# Mutating a minibinder against a Deinococcus DUF4258 domain-containing protein

Target, a DUF4258 domain-containing protein from Deinococcus: MNAAFDFTTEAVLDWEIEQIHRALDQGQLLFSRHALNELFNDALTEDEALDAISFYDHVSKDFPNNEQGRAAGINFEQTVERGTLRVKVGWRGNYLVITSMIL

Starting minibinder: SIVEYMREAAKEAEEKAKREGIEKAVNYLMKIALAAKGELNDEAAEIVADLLLKFYRSLPPDDPAAQAALRGIRRIMSISSPEVKEKYERLLQ

Here is the predicted structure of the unmutated complex.
Amino acid sequence: MNAAFDFTTEAVLDWEIEQIHRALDQGQLLFSRHALNELFNDALTEDEALDAISFYDHVSKDFPNNEQGRAAGINFEQTVERGTLRVKVGWRGNYLVITSMIL
Amino acid sequence: SIVEYMREAAKEAEEKAKREGIEKAVNYLMKIALAAKGELNDEAAEIVADLLLKFYRSLPPDDPAAQAALRGIRRIMSISSPEVKEKYERLLQ
């Protein structure tokens, strides 16, 4: 199974979003330990992170960058009352994982 | 009132669906509903869920917009009374 994002384009493709939404719908979207710590520190719930992925305003793609320590992922942004919530999803092995969030 | 507020949001979502597509209309409607969640009574929740159900039924089930609408209905159910939740569980069968 080829579980990767397309790095030939900066655009977030429909199939990239759909694989993440399918995992979300099936309850198979995991949170990393780092993302759970960020939820706690920002007083966010897991549901608020999932809502940003579900009903996003904007998506963008992070290309991997080893020199900057940036992992590949898809960012889902939703403007909420507290500001803009940005939730990143990436592959970790065979699992789609919420790896970080910034409010 | 919260009911009148959600009726106006639903009206705007229907207009948005025509001009920008159903998926964007779903995301707009859900953003408003979730912002009001603590104030969302059964009648207001049903206004939102009814429009999402209309969108869902208007599309092939594998359409991303249909899946967005279904996701929205389930989310409304999760923050609503047991009575509302049971209603839409049956309507989705």
């Amino acid at each position: 199974m080829n579980a990767a994002f397309d790095f030939t384009t900066e655009a977030v493709l429909d199939w990239e979003i759909e694989q993440i939404h399918r995992a979300l719908d099936q309850g198979q979207l995991l949170f990393s330990r780092h993302a759970l710590n960020e939820l706690f520190n920002d007083a966010l719930t897991e549901d608020e992170a999932l809502d940003a992925i579900s009903f996003y305003d904007h998506v963008s793609k992070d290309f991997p960058n080893n020199e900057q320590g940036r992992a590949a992922g898809i960012n889902f942004e939703q403007t909420v009352e507290r500001g803009t919530l940005r939730v990143k999803v990436g592959w970790r092995g065979n699992y789609l994982v919420i790896t970080s969030m910034i409010l | 009132s919260i009911v009148e507020y959600m009726r106006e949001a639903a009206k705007e979502a229907e207009e948005k669906a025509k001009r920008e597509g159903i998926e964007k209309a779903v995301n707009y409607l859900m953003k408003i509903a979730l912002a009001a969640k603590g104030e969302l009574n059964d009648e207001a929740a049903e206004i939102v869920a009814d429009l999402l159900l209309k969108f869902y039924r208007s599309l092939p089930p594998d359409d991303p917009a249909a899946q967005a609408a279904l996701r929205g209905i389930r989310r409304i159910m999760s923050i609503s009374s047991p009575e509302v939740k049971e209603k839409y569980e049956r309507l989705l069968q």

No experiment stands behind these structures or binding outcomes; all are computed predictions.

## 1. A35E/L40G

The A35E/L40G variant's engagement with the target likely fades sharply. Neither the binder's Ala35, in helix 2, nor its loop residue Leu40 has a lasting target contact beforehand. Afterward Glu35 only grazes the target's Glu81, Gly40 stays out of contact, and the binder shifts so that its Leu34 leaves the target's Phe55. Added charge near an acidic surface or a loosened loop could be responsible. The starting sequence remains the working design.

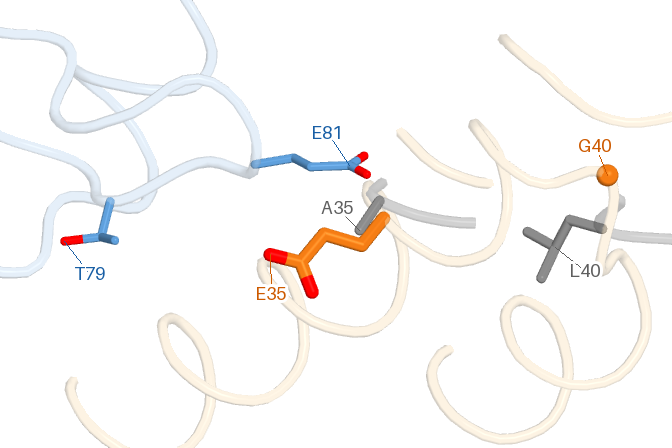
A35E/L40G near the target's Thr79 and Glu81, with old side chains in gray, new ones in orange and target residues in blue. These views use one predicted model apiece and draw its polar contacts as dashes; the text follows the consensus of the predictions, so the two can differ.

## 2. K85R

K85R is likely neutral for binding, relative to the working design. The binder's position 85, in helix 5, keeps its positive charge and forms no persistent target contact with either side chain. Elsewhere, the binder's Arg71 gains a hydrogen bond to the target's His21, without evident benefit. The mutation is not kept.

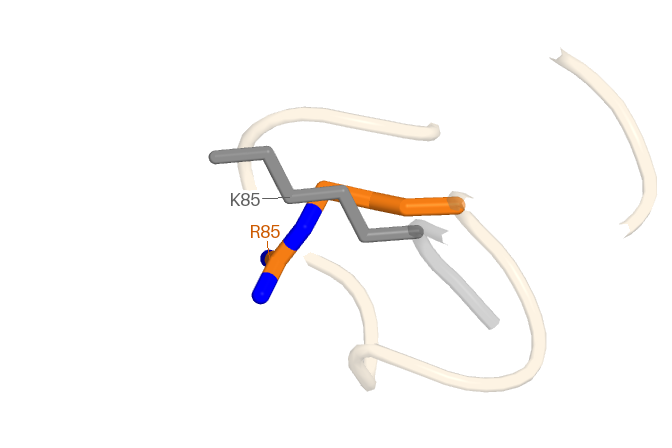
K85R, with no target residue close enough to draw.

## 3. E23F/G72F

Under E23F/G72F, predicted affinity falls steeply. The binder's Glu23, in helix 2, originally brushes the target's Tyr56, and its Gly72, in helix 4, brushes the target's Phe55. With two phenylalanines, the binder cannot be placed reliably. A ring replacing glycine may crowd Phe55, though either mutation could be at fault.

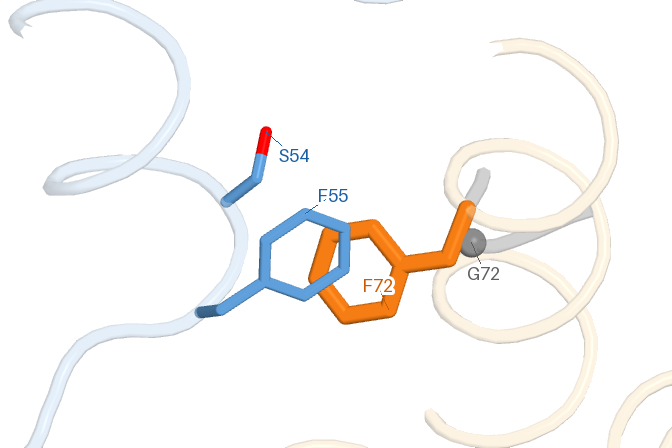
G72F overlaid on the earlier pose, beside the target's Ser54 and Phe55.

## 4. K31L/R75Y

K31L/R75Y may render the binder far less potent at binding the target. In the working design, the binder's Lys31 in helix 2 forms a salt bridge with the target's Asp57. Its Arg75 in helix 4 pairs with the target's Asp51 while lying against Asp47 and Phe55. Neither leucine nor tyrosine supplies the positive charge, which plausibly explains why no dependable complex emerges.

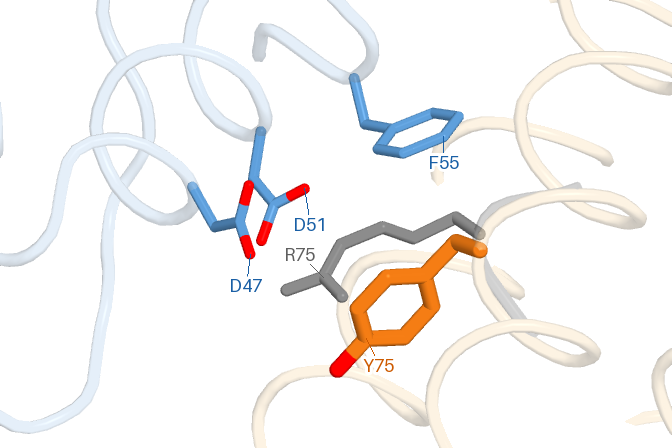
R75Y overlaid on the earlier pose, with the target's Asp47, Asp51 and Phe55.

## 5. R71M/R75I

The R71M/R75I variant's hold on the target likely weakens greatly. The binder's Arg71, a helical turn from Arg75, normally pairs with the target's Asp25 and rests against its His21, Ser54 and Phe55. Methionine and isoleucine offer hydrophobic surface but no partner for Asp25 or Asp51, and the binding mode becomes uncertain. I suspect helix 4 needs charge as well as packing.

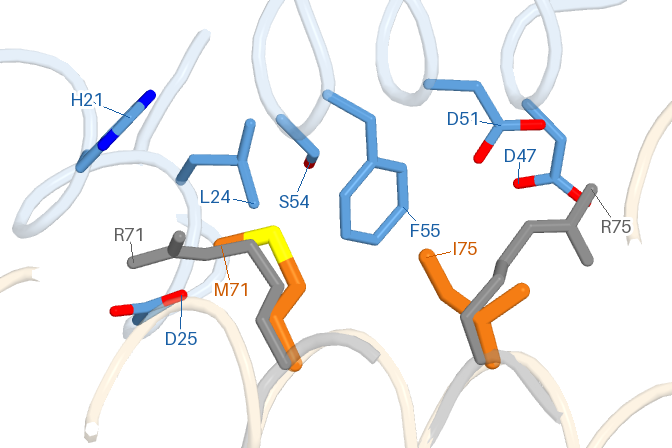
R71M/R75I overlaid on the earlier pose, facing the target's His21, Leu24, Asp25, Asp47, Asp51, Ser54 and Phe55.

## 6. L34H/R75N

L34H/R75N is likely very detrimental to binding. The binder's Leu34, in helix 2, sits against the target's Asp51 and Phe55, both of which Arg75 also contacts. Histidine makes that packing site more polar, and asparagine is too short and neutral to mimic arginine. Both halves of the patch change at once, and the variant has no convincing placement.

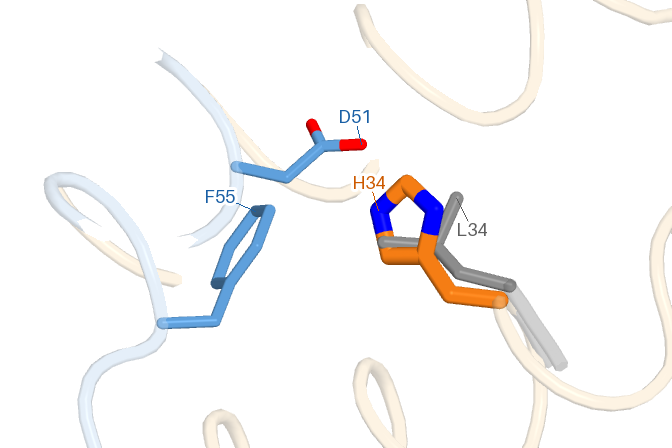
L34H overlaid on the earlier pose, next to the target's Asp51 and Phe55.

## 7. P64A/R71T

With P64A/R71T, the binder's expected affinity drops markedly. Its Pro64, in helix 4, has only a glancing contact with the target's Glu18, whereas threonine lacks the reach and charge that let Arg71 pair with the target's Asp25. The resulting complex is poorly defined. Losing the arginine seems the likelier cause, but the pair cannot establish that.

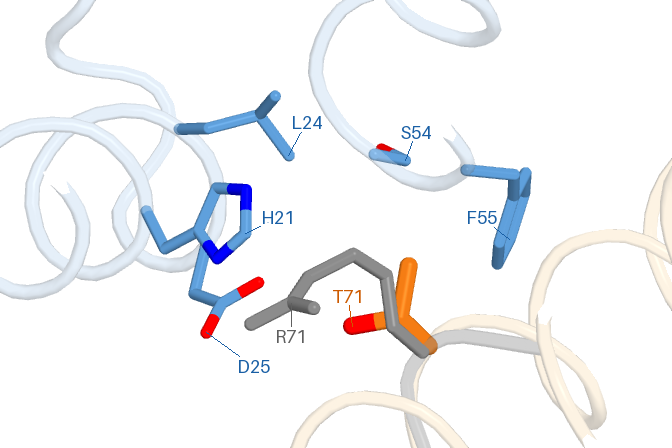
R71T overlaid on the earlier pose, among the target's His21, Leu24, Asp25, Ser54 and Phe55.

## 8. R75H

R75H may leave the binder much less able to bind the target. This mutation isolates the binder's Arg75, and it is enough to leave the docking unresolved. Histidine is shorter and mostly uncharged at neutral pH, so it probably cannot both pair with the target's Asp51 and cover Asp47 and Phe55. The same loss could account for the earlier pairs that replace Arg75.

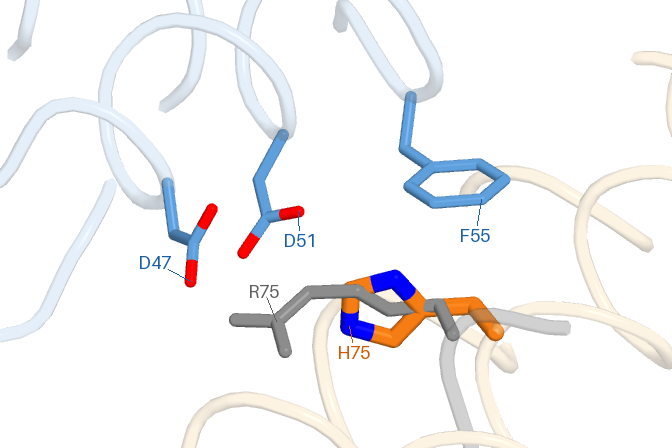
R75H with the target's Asp47, Asp51 and Phe55.

## 9. E23R/R75M

The E23R/R75M variant's association with the target likely declines substantially. Methionine retains much of the length of the binder's Arg75 but cannot form its salt bridge to the target's Asp51. The new arginine at binder position 23, where glutamate only skims the target's Tyr56, does not compensate, and no trustworthy pose appears. Positive charge seems to matter where it meets a specific partner.

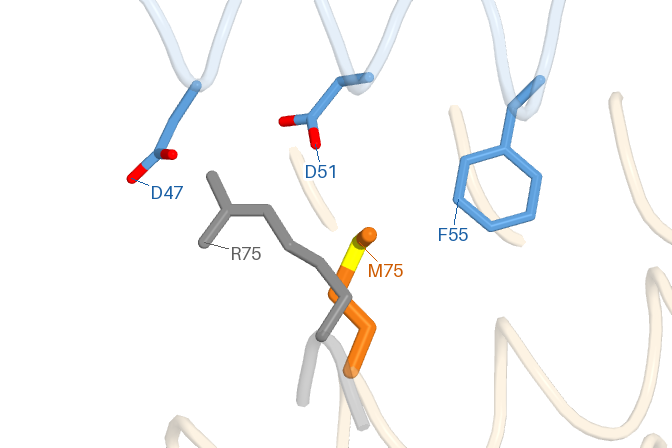
R75M with the target's Asp47, Asp51 and Phe55.

## 10. A25G

A25G is likely beneficial for binding, relative to the working design. The binder's position 25, in helix 2, has no sustained target contact as alanine or glycine, so the contacts do not explain the gain. Glycine usually costs helix stability, although removing a methyl group might let the helices settle differently. This variant becomes the working design.

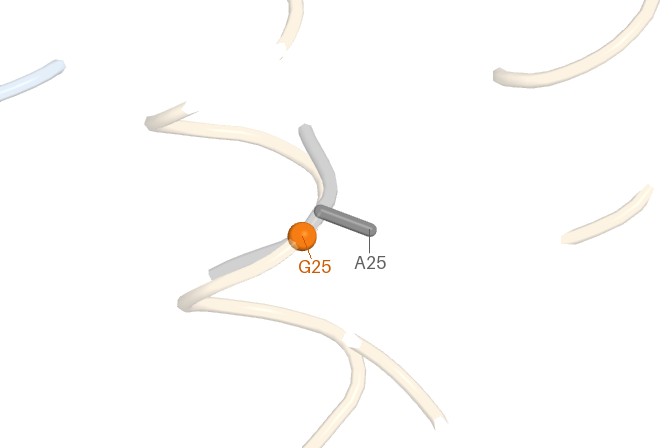
A25G, with no target residue within drawing range.

## 11. A35R

Under A35R, modelled affinity moves far below that of the A25G design. Where the binder's Ala35 makes no stable target contact, arginine forms a salt bridge with the target's Asp51, but in a different pose. Asp51 is the usual partner of the binder's Arg75, so the two may compete. Since the variant with glutamate here also moves and fares badly, this position may simply suit a small side chain.

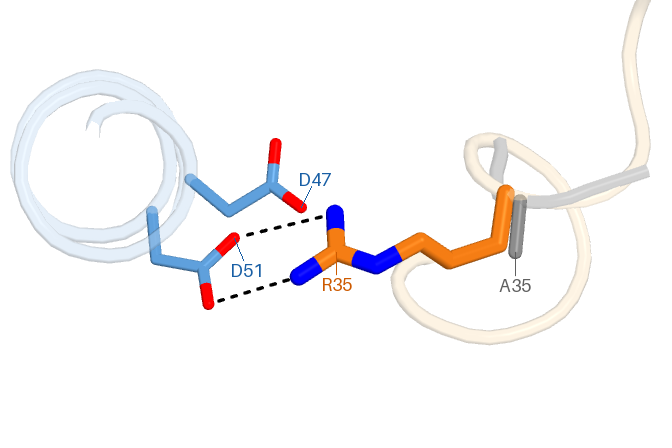
A35R with the target's Asp47 and Asp51, the old binder overlaid on the new pose.

## 12. K31H

K31H may make the binder a much weaker partner for the target. The binder's Lys31 gives up its salt bridge to the target's Asp57, and histidine instead hydrogen-bonds to the backbone of the target's Thr79. Apparently that bond is a poor substitute for the charge pair. As a lone mutation, this is direct evidence that the lysine matters.

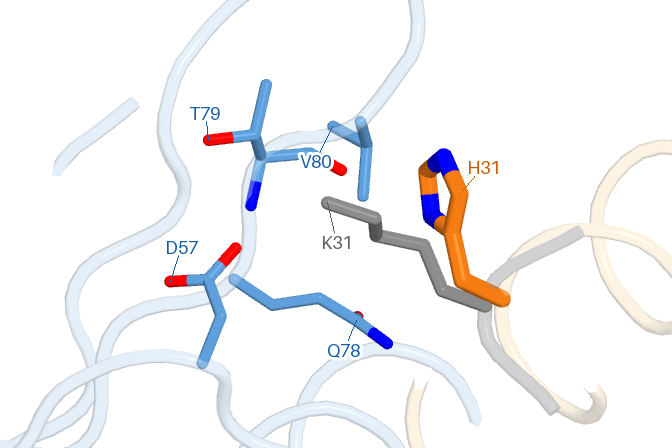
K31H near the target's Asp57, Gln78, Thr79 and Val80.

## 13. M30F

The M30F variant's engagement with the target likely diminishes severely. The binder's Met30, in helix 2, lies against the target's Phe55, and with phenylalanine there the binder finds no well-supported position. Both side chains are hydrophobic, so shape is the probable issue: flexible methionine can mold around the target's ring, whereas a second rigid ring may not fit.

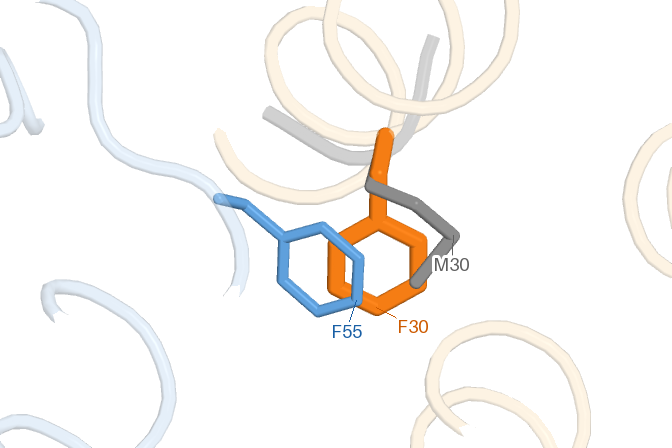
M30F beside the target's Phe55.

## 14. I32K/R74K

I32K/R74K is likely favorable for binding, compared with the working design. Neither binder position, 32 in helix 2 or 74 in helix 4, holds a target contact before or after. I32K adds a positive charge that might complement this acidic face from a distance, while R74K conserves charge. That is conjecture, and neither mutation can be credited alone. Both join A25G in the working design.

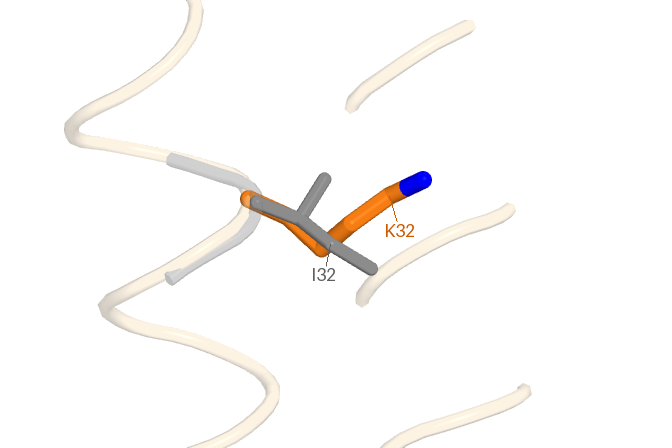
I32K, with no target residue near enough to show.

## 15. K85R

With K85R on this updated background, predicted affinity stays about level. The binder's position 85 again makes no regular contact with the target, so exchanging one basic side chain for another has little to act on. The working design keeps lysine.

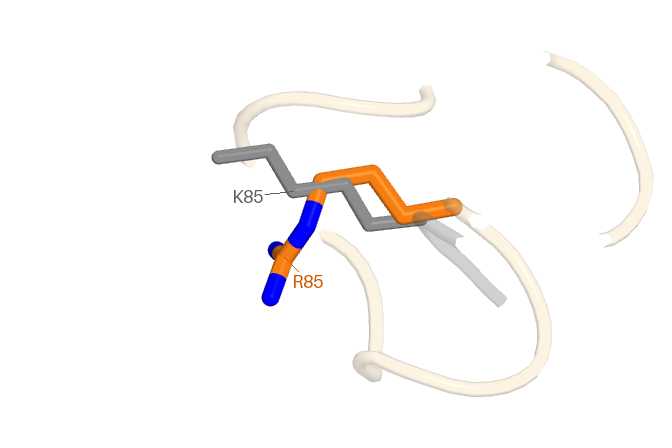
K85R in the updated binder, with no target residue close enough to draw.

## 16. A68D

A68D may render the binder far less effective at binding the target. The binder's Ala68, in helix 4, just reaches the target's Phe55; aspartate holds no contact, and the binder adopts another pose. A carboxylate is probably unwelcome beside an aromatic ring on an already acidic surface. Even a light contact can mark a demanding position.

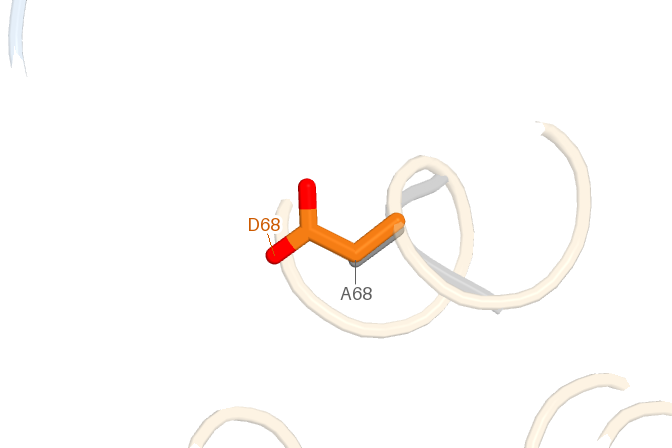
A68D, with the old binder overlaid on the new pose and no target residue in drawing range.

## 17. K31V/P64N

The K31V/P64N variant's grip on the target likely loosens considerably. The binder docks differently, with its Val31 against the target's Arg33, Leu36 and Asn37, in place of Lys31 pairing with Asp57. Its Asn64 loses proline's faint contact with the target's Glu18. The result fits a need for charge at position 31, though P64N may contribute.

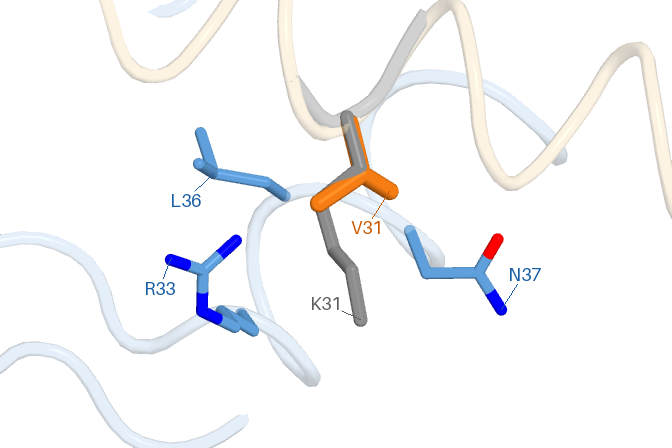
K31V with the target's Arg33, Leu36 and Asn37, the old binder overlaid on the new pose.

## 18. L34P/R71L

L34P/R71L is likely highly damaging to binding. Proline can distort the binder's helix 2, just where Leu34 meets the target's Asp51 and Phe55. Leucine at binder position 71 cannot pair with the target's Asp25 and may not reach His21 and Ser54. Either could explain why no credible binding arrangement is found.

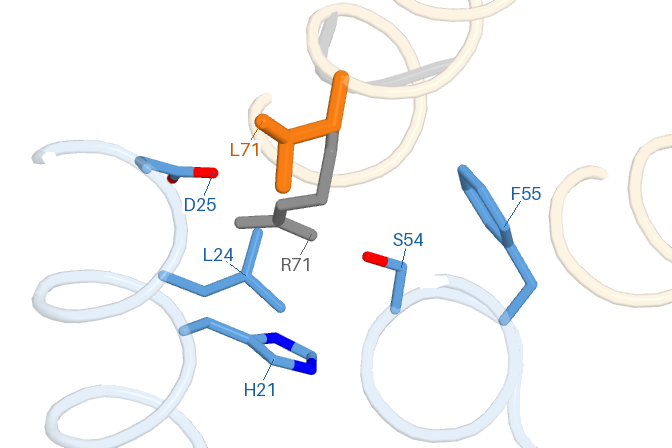
R71L overlaid on the earlier pose, with the target's His21, Leu24, Asp25, Ser54 and Phe55.

## What this target wants from a binder

The best design carries A25G/I32K/R74K and is predicted to bind better than the start, through a confidently modelled interface.

Its sequence: SIVEYMREAAKEAEEKAKREGIEKGVNYLMKKALAAKGELNDEAAEIVADLLLKFYRSLPPDDPAAQAALRGIKRIMSISSPEVKEKYERLLQ

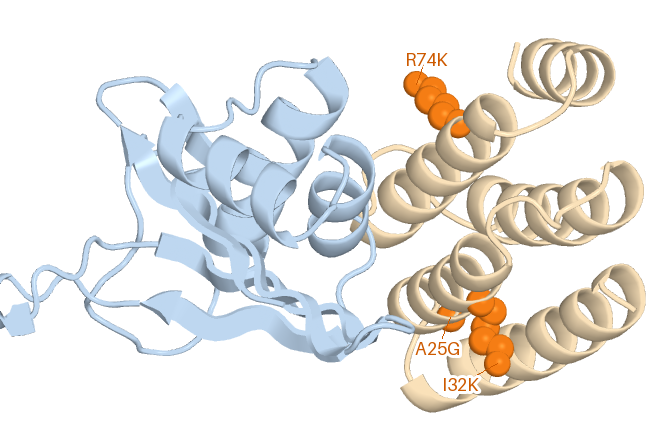
The final complex, with the target in pale blue, the binder in pale orange and side chains that differ from the start as orange spheres.

The predictions favor a close fit around the target's Phe55, which the binder's Asn27, Met30, Leu34 and Arg75 all contact. Asn27 also hydrogen-bonds to the backbone of the target's Tyr56, though it is never varied. Position 30 prefers flexible methionine to phenylalanine, and aliphatic Leu34 appears worth keeping.

Around that core, they favor long, positive binder side chains matched to target aspartates: Lys31 to Asp57, Arg71 to Asp25 and Arg75 to Asp51. Single mutations support Lys31 and Arg75, while the case for Arg71 rests on paired changes.

They disfavor removing those charges, putting a long, charged residue at binder position 35 or aspartate at 68, and possibly adding bulk at 72. The predicted gains come from positions without steady target contact, with the central packing and all three salt bridges left intact.